Fitting a minibinder to a DUF2249 protein

A proline, the second of two in a row on a loop, sits at the centre of this site on a DUF2249 domain-containing protein from Ramlibacter. Helices beside it offer hydrophobic side chains, arginines and glutamates to a 67-residue minibinder. Nothing here is measured in a lab: every structure is predicted, and every outcome is a computed judgement of the interface.

Target sequence: MPGRSADNTTSDHAGPPMTPETDRPCSPPDDGECPPPTRAAAEQWHDGQTVHIDVRGMVPPQPLVAILRLVRSMPPAQVVAHLDRDPVMLYPELAELGWEASPMPGDAGEVRLLLRRIP

Starting binder: NNYYHYDYVLLRAKNGLYVFVFEYRRKDDPYVDVYIYRIYKNGDYKLIKKFKKKKDEPIDYEKYVIQ

Predicted complex (target, then binder):
């Protein structure tokens, strides 16, 4: 991954006004600085029939791609995804592939999603 | 104050999914880096364009996406 020069840039960038049809992914000036990406590959592990995938610290679009690859290849019965933020833009793409997502309780600073195939 | 963060937008097209990534490096920088990725159905992805734009300049997403 090319090193993005992580200058001490603090941008309190308020997103454009929201419209009812299109919503931008999060641009939350309120959660402070995002940490620099520190991970080149997703971590995966099994817990019974569930596959966990941790994409925290990955540079976009890699978190999206890693989840999509997992659900399309040899899909497990269900997936628990561990993310830095709610991937609201991913939900329609998962639905297109026959998967639904629902939130789970996560650790502080974690968004955790349960992904299941729609029967 | 310097913040480092990403913002992104997904657009679905006939030939795949496009991801626009907006990288904010510095609070006082009037520019944002824009990366446009095409994500293929097999899970591969390719950077198709990178440029800077002013933070408050609107972007015409359809200009970069094959319909």

The binder initially covers the target's Pro60 with Tyr6, Tyr8 and Val21, and the target's Pro61 with Val19, Tyr37, Ile39 and Tyr45. Its Arg12 forms salt bridges to target Glu93 and Glu96. Each trial makes replacements in the running best, beginning with this design.

1. Y3V, Y6F and Y45W replace three binder tyrosines. Tyr3 grazes the target's Glu33, Tyr6 rests on its Pro60 with a backbone hydrogen bond to Arg85, and Tyr45 covers its Pro61, Gln62 and Val65, hydrogen bonding to Gln62. Predicted affinity is lower. In a shifted pose, Val3 has no steady partner, Phe6 keeps the old contacts, and Trp45 packs without the hydrogen bond, a possible source of the loss.

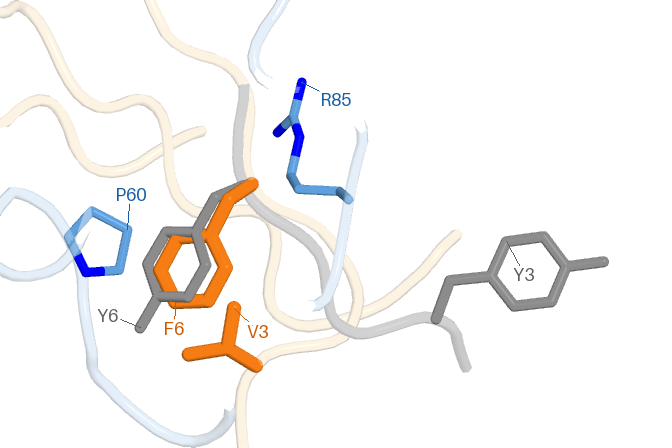
Y6F and Y3V with target Pro60 and Arg85, showing old side chains in gray, new ones in orange and target residues in blue. Dashes in these pictures mark polar contacts in a single prediction; some don't hold up in repeat predictions, and the text doesn't count them.

2. D7G, I39H and Y45K change Asp7, which has no steady target contact, and two residues lying against the target's Pro61 and Val65. The modelled interaction gets much weaker, and the binder cannot be placed reliably. Polar side chains probably suit this hydrophobic patch poorly, and glycine may loosen the first strand.

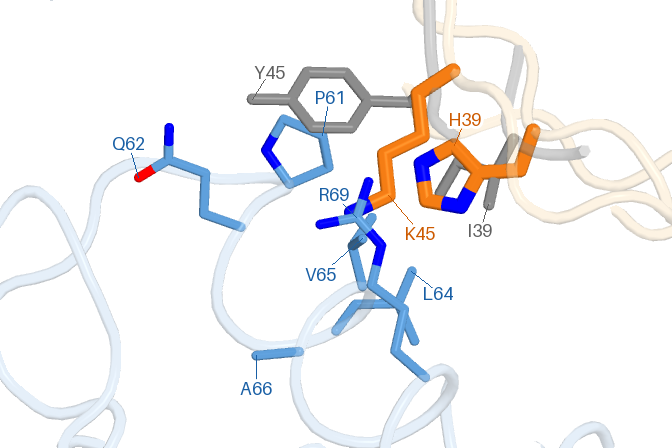
Y45K and I39H with target Pro61, Gln62 and Val65.

3. Y4P alters a loop residue that brushes the target's N-terminal region, while L10V shortens a leucine touching the target's Leu64 and Met89. The pair is predicted to be harmful. No dependable pose emerges, so contacts cannot say which replacement matters.

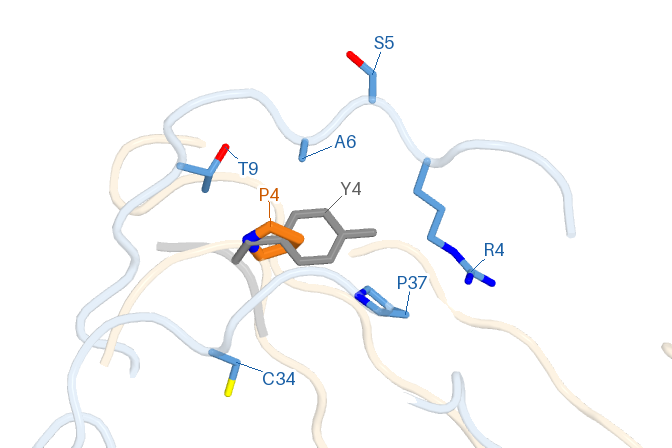
Y4P near target Arg4, Ser5, Ala6 and Cys34.

4. Y4N changes the same lightly engaged tyrosine, and V19W enlarges a second-strand valine that meets the target's Pro61. Predicted affinity is far lower. The binder's position becomes uncertain, perhaps because tryptophan is too bulky for the space over the proline.

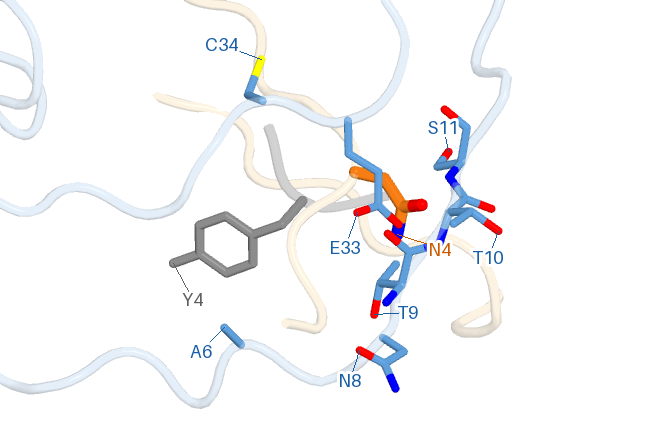
Y4N near target Ala6, Thr9, Glu33 and Cys34.

5. I39A and Y45H act on the binder's third and fourth strands, where both old residues contact the target's Pro61 and Val65. The variant is far inferior by the score and has no trustworthy pose. Both new side chains offer less nonpolar surface, which plausibly leaves the patch poorly covered.

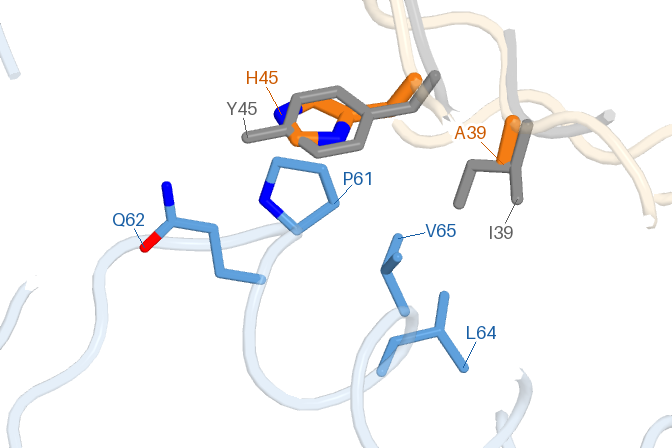
Y45H and I39A with target Pro61, Gln62, Leu64 and Val65.

6. R25T replaces a loop arginine that skims the target's Thr10, and Y45R replaces the ring over its Pro61, Gln62 and Val65. Together they are predicted to weaken binding greatly. There is no reliable arrangement to inspect, but a flexible, charged arginine seems a poor substitute for that ring.

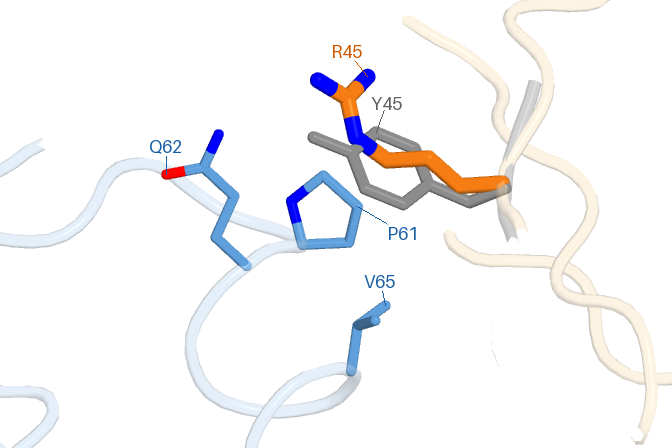
Y45R with target Pro61, Gln62 and Val65.

7. D7K and K55E reverse two binder charges, on the first strand and in a loop, neither in steady contact with the target. The modelled interaction gets weaker. The pose turns uncertain too, which the original contacts do not explain.

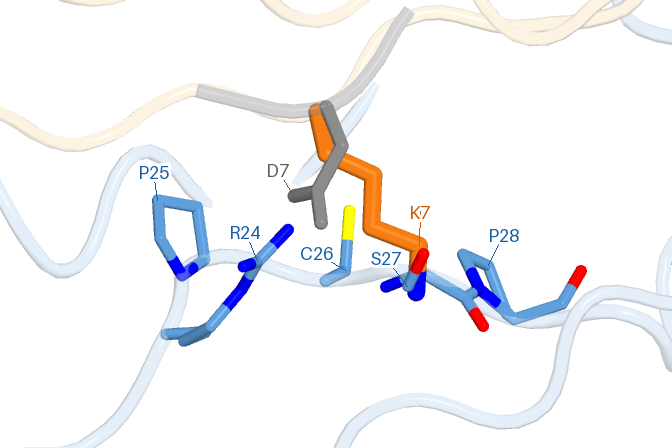
D7K near target Arg24, Pro25 and Cys26.

8. Y3L changes the tyrosine grazing the target's Glu33, and L10M the leucine against its Leu64 and Met89. The pair is predicted to be harmless, with no clear gain, and is not kept. Met10 additionally reaches target Leu90, but as the pose shifts, binder Val19 and Tyr45 stop packing against target Pro61 and Gln62 respectively. These effects may cancel.

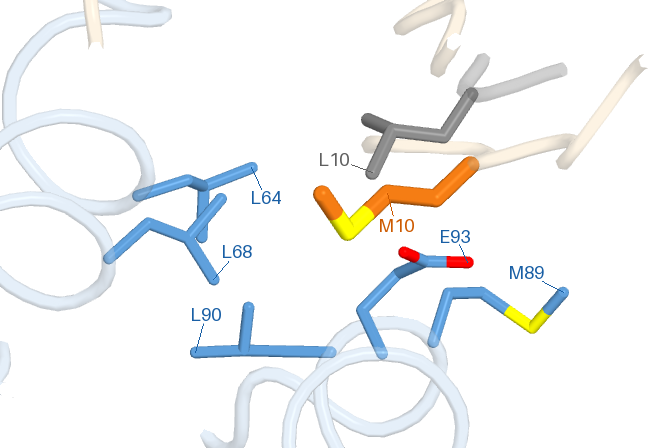
L10M with target Leu64, Met89 and Leu90.

9. E23Q and Y35Q alter strand residues without steady target partners, and N42R alters a loop residue at the fringe of the target's Arg69 and Arg72. Predicted affinity is about the same, so the starting design stays. Although the pose differs, Gln23 only brushes target Pro60 and Arg42 only brushes target Arg69, probably too little to matter.

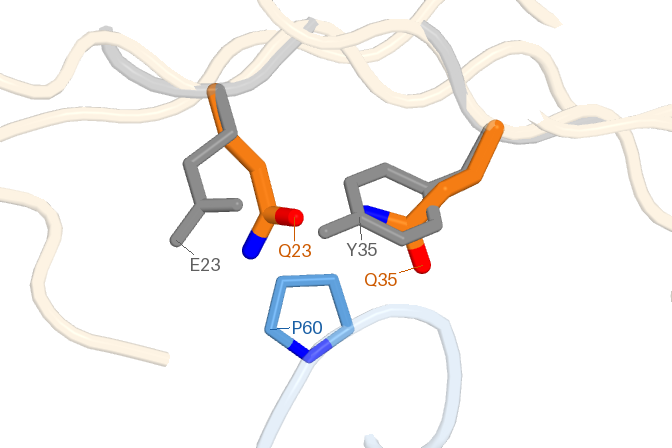
E23Q and Y35Q with target Pro60.

10. Y8M, L10V and K41P replace a ring on the target's Pro60, the leucine on its Leu64 and Met89, and a loop lysine with a backbone hydrogen bond to its Arg72. Predicted affinity is much higher, and all three enter the running best. In a shifted pose, Met8 reaches target Pro61, Leu64 and Met89, while Val10 meets target Met89 and Glu93. Pro41 keeps the backbone bond, though Tyr45 no longer packs against target Gln62. Flexible methionine may fill room the shorter valine leaves, which would fit the different result with L10V in trial 3, but no replacement is isolated.

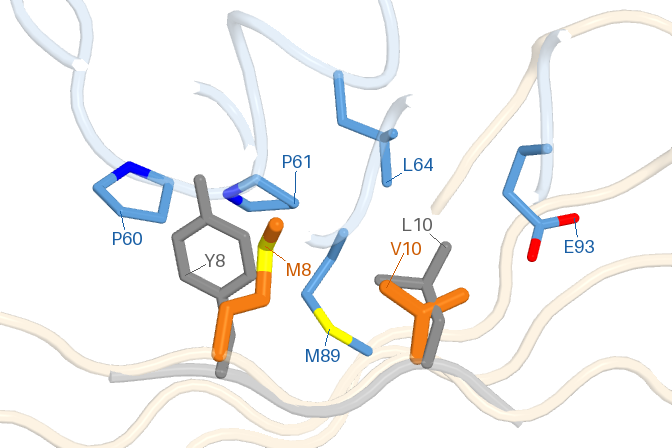
Y8M and L10V with target Pro61, Leu64, Met89 and Glu93.

11. N2H, Y6M and K46E change an asparagine grazing the target's Glu33, the tyrosine now on its Val59 and Pro60, and a lysine with no steady partner. The result is inferior by the score. Yet Met6 adds target Pro25 and a backbone bond to Arg85, and binder Tyr35 gains target Arg24 and Pro25. The contacts do not explain the decline.

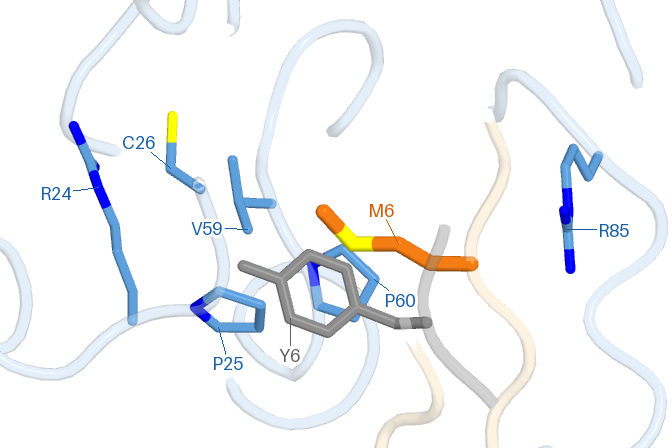
Y6M with target Pro25, Val59, Pro60 and Arg85.

12. M8I replaces the methionine touching the target's Pro61, Leu64 and Met89, and Y37W enlarges a third-strand ring on that same proline. The modelled interaction is essentially unchanged, and neither is kept. Ile8 touches only target Pro60, while Trp37 stays on target Pro61 and binder Ile39 regains it. Added packing there may offset isoleucine's shorter reach.

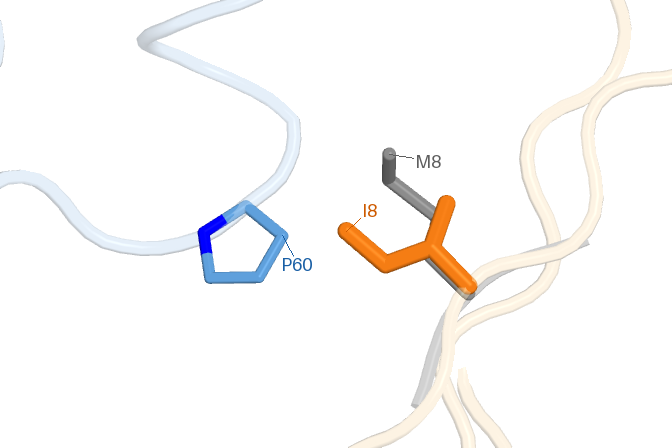
M8I with target Pro60.

13. Y4Q, V10P and R25E change a tyrosine now resting on the target's Pro35, the valine on its Met89 and Glu93, and an arginine skimming its Gly32. The set is predicted to be very harmful, leaving no credible pose. Pro10 is a likely culprit, since proline lacks the backbone NH that strands use to pair.

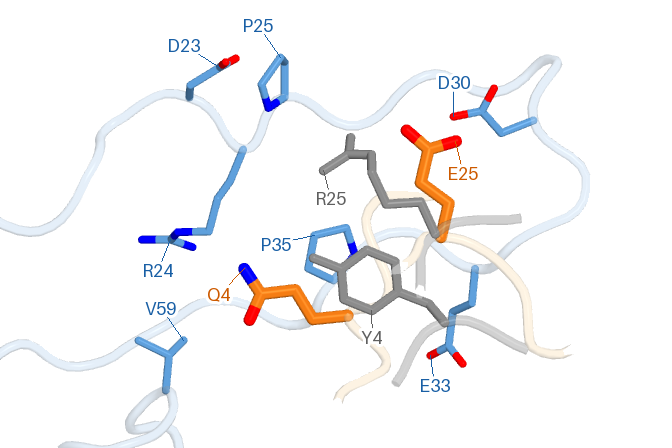
Y4Q and R25E near target Asp30, Glu33 and Pro35.

14. V19A and Y37W shrink one side chain and enlarge another, both touching the target's Pro61. The variant is superior by the score and becomes the running best. Trp37 spans target Pro25 and Pro61, Ala19 hardly reaches the latter, and binder Tyr45 loses its hydrogen bond to target Gln62 as the pose shifts. Since Y37W brings no gain alongside M8I, alanine may be making room for the larger ring.

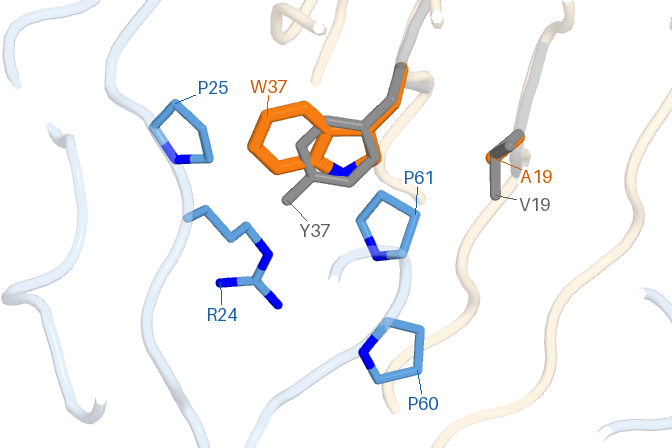
Y37W and V19A with target Pro25, Pro60 and Pro61.

15. Y6L and V21F alter two residues on the target's Pro60, with Tyr6 also contacting its Val59 and Arg85. They are predicted to weaken binding sharply. No reliable pose remains; losing one ring, crowding the proline with another, or both could be responsible.

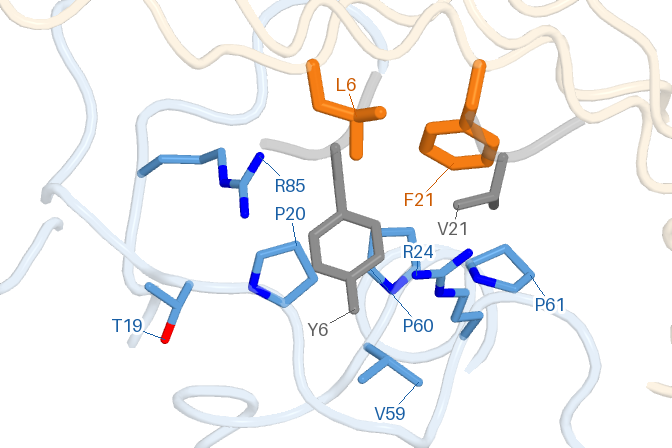
Y6L and V21F with target Val59, Pro60 and Arg85.

16. Y6H and Y45V replace the tyrosine on the target's Val59 and Pro60 and the one on its Pro61, Gln62 and Val65. The modelled interaction gets far weaker. His6 retains only target Pro60, losing the backbone bond to Arg85 too, and Val45 retains only target Val65. Reduced coverage of the proline loop is the likely cost.

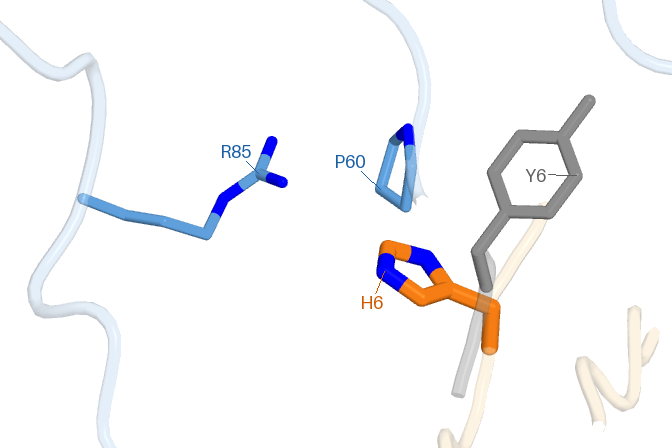
Y6H with target Pro60 and Arg85.

17. Y4P, D33N and K46E change residues with no steady target contact in the running best. Predicted affinity holds about level, and they are not carried forward. The new residues also stay clear, suggesting that these positions are tolerant in this design.

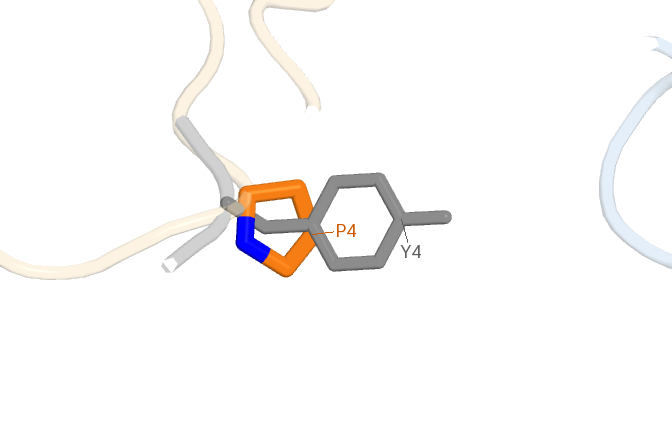
Y4P, with no target residue close enough to draw.

18. N1Q, D33N and N42S alter the binder's N-terminus, third strand and a loop, all at positions without a lasting target partner. The score rates the variant about equal, so the running best stands. The pose shifts, but none of the three engages the target, which probably accounts for the tie.

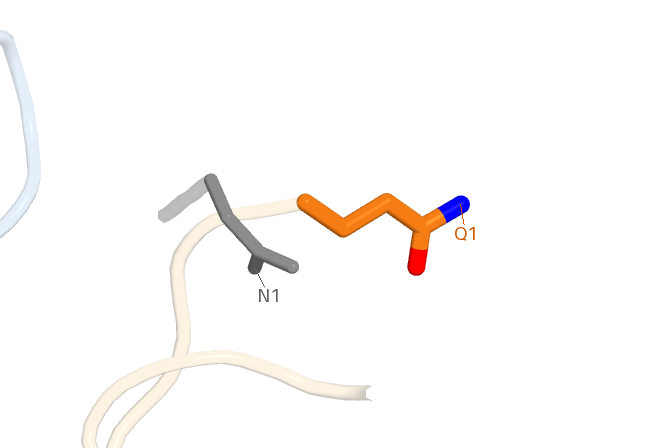
N1Q, with no target residue near enough to show.

The best design overall comes from trial 14. It carries Y8M, L10V, V19A, Y37W and K41P, and its predicted affinity is far higher than the starting binder's, with a confidently modelled interface.

Final binder: NNYYHYDMVVLRAKNGLYAFVFEYRRKDDPYVDVYIWRIYPNGDYKLIKKFKKKKDEPIDYEKYVIQ

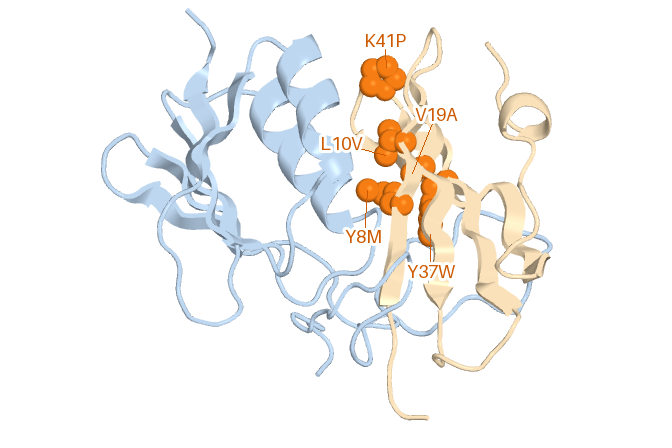
The final complex, with the target in pale blue, the binder in pale orange and side chains that differ from the start as orange spheres.

The predictions favor a closely fitted hydrophobic cover for the target's Pro60 and Pro61. On the binder, that means tyrosines at 6 and 45, valine at 21, isoleucine at 39, and tryptophan at 37 paired with a small alanine at 19. They also favor flexible Met8 beside short Val10, a combination that arrives with Pro41. Around this core, binder Arg12 pairs with target Glu93 and Glu96, binder Leu17 rests on that Glu93, and binder Pro41 and Gly43 make backbone hydrogen bonds to target Arg72 and Arg69, although positions 12, 17 and 43 are never varied.

The predictions disfavor variants that give up either of those binder tyrosines, put a small or polar residue at 39, add a bulky ring at 19 or 21, or place proline in the strand at 10. Each of those changes comes with other replacements, so the individual warnings remain inferences.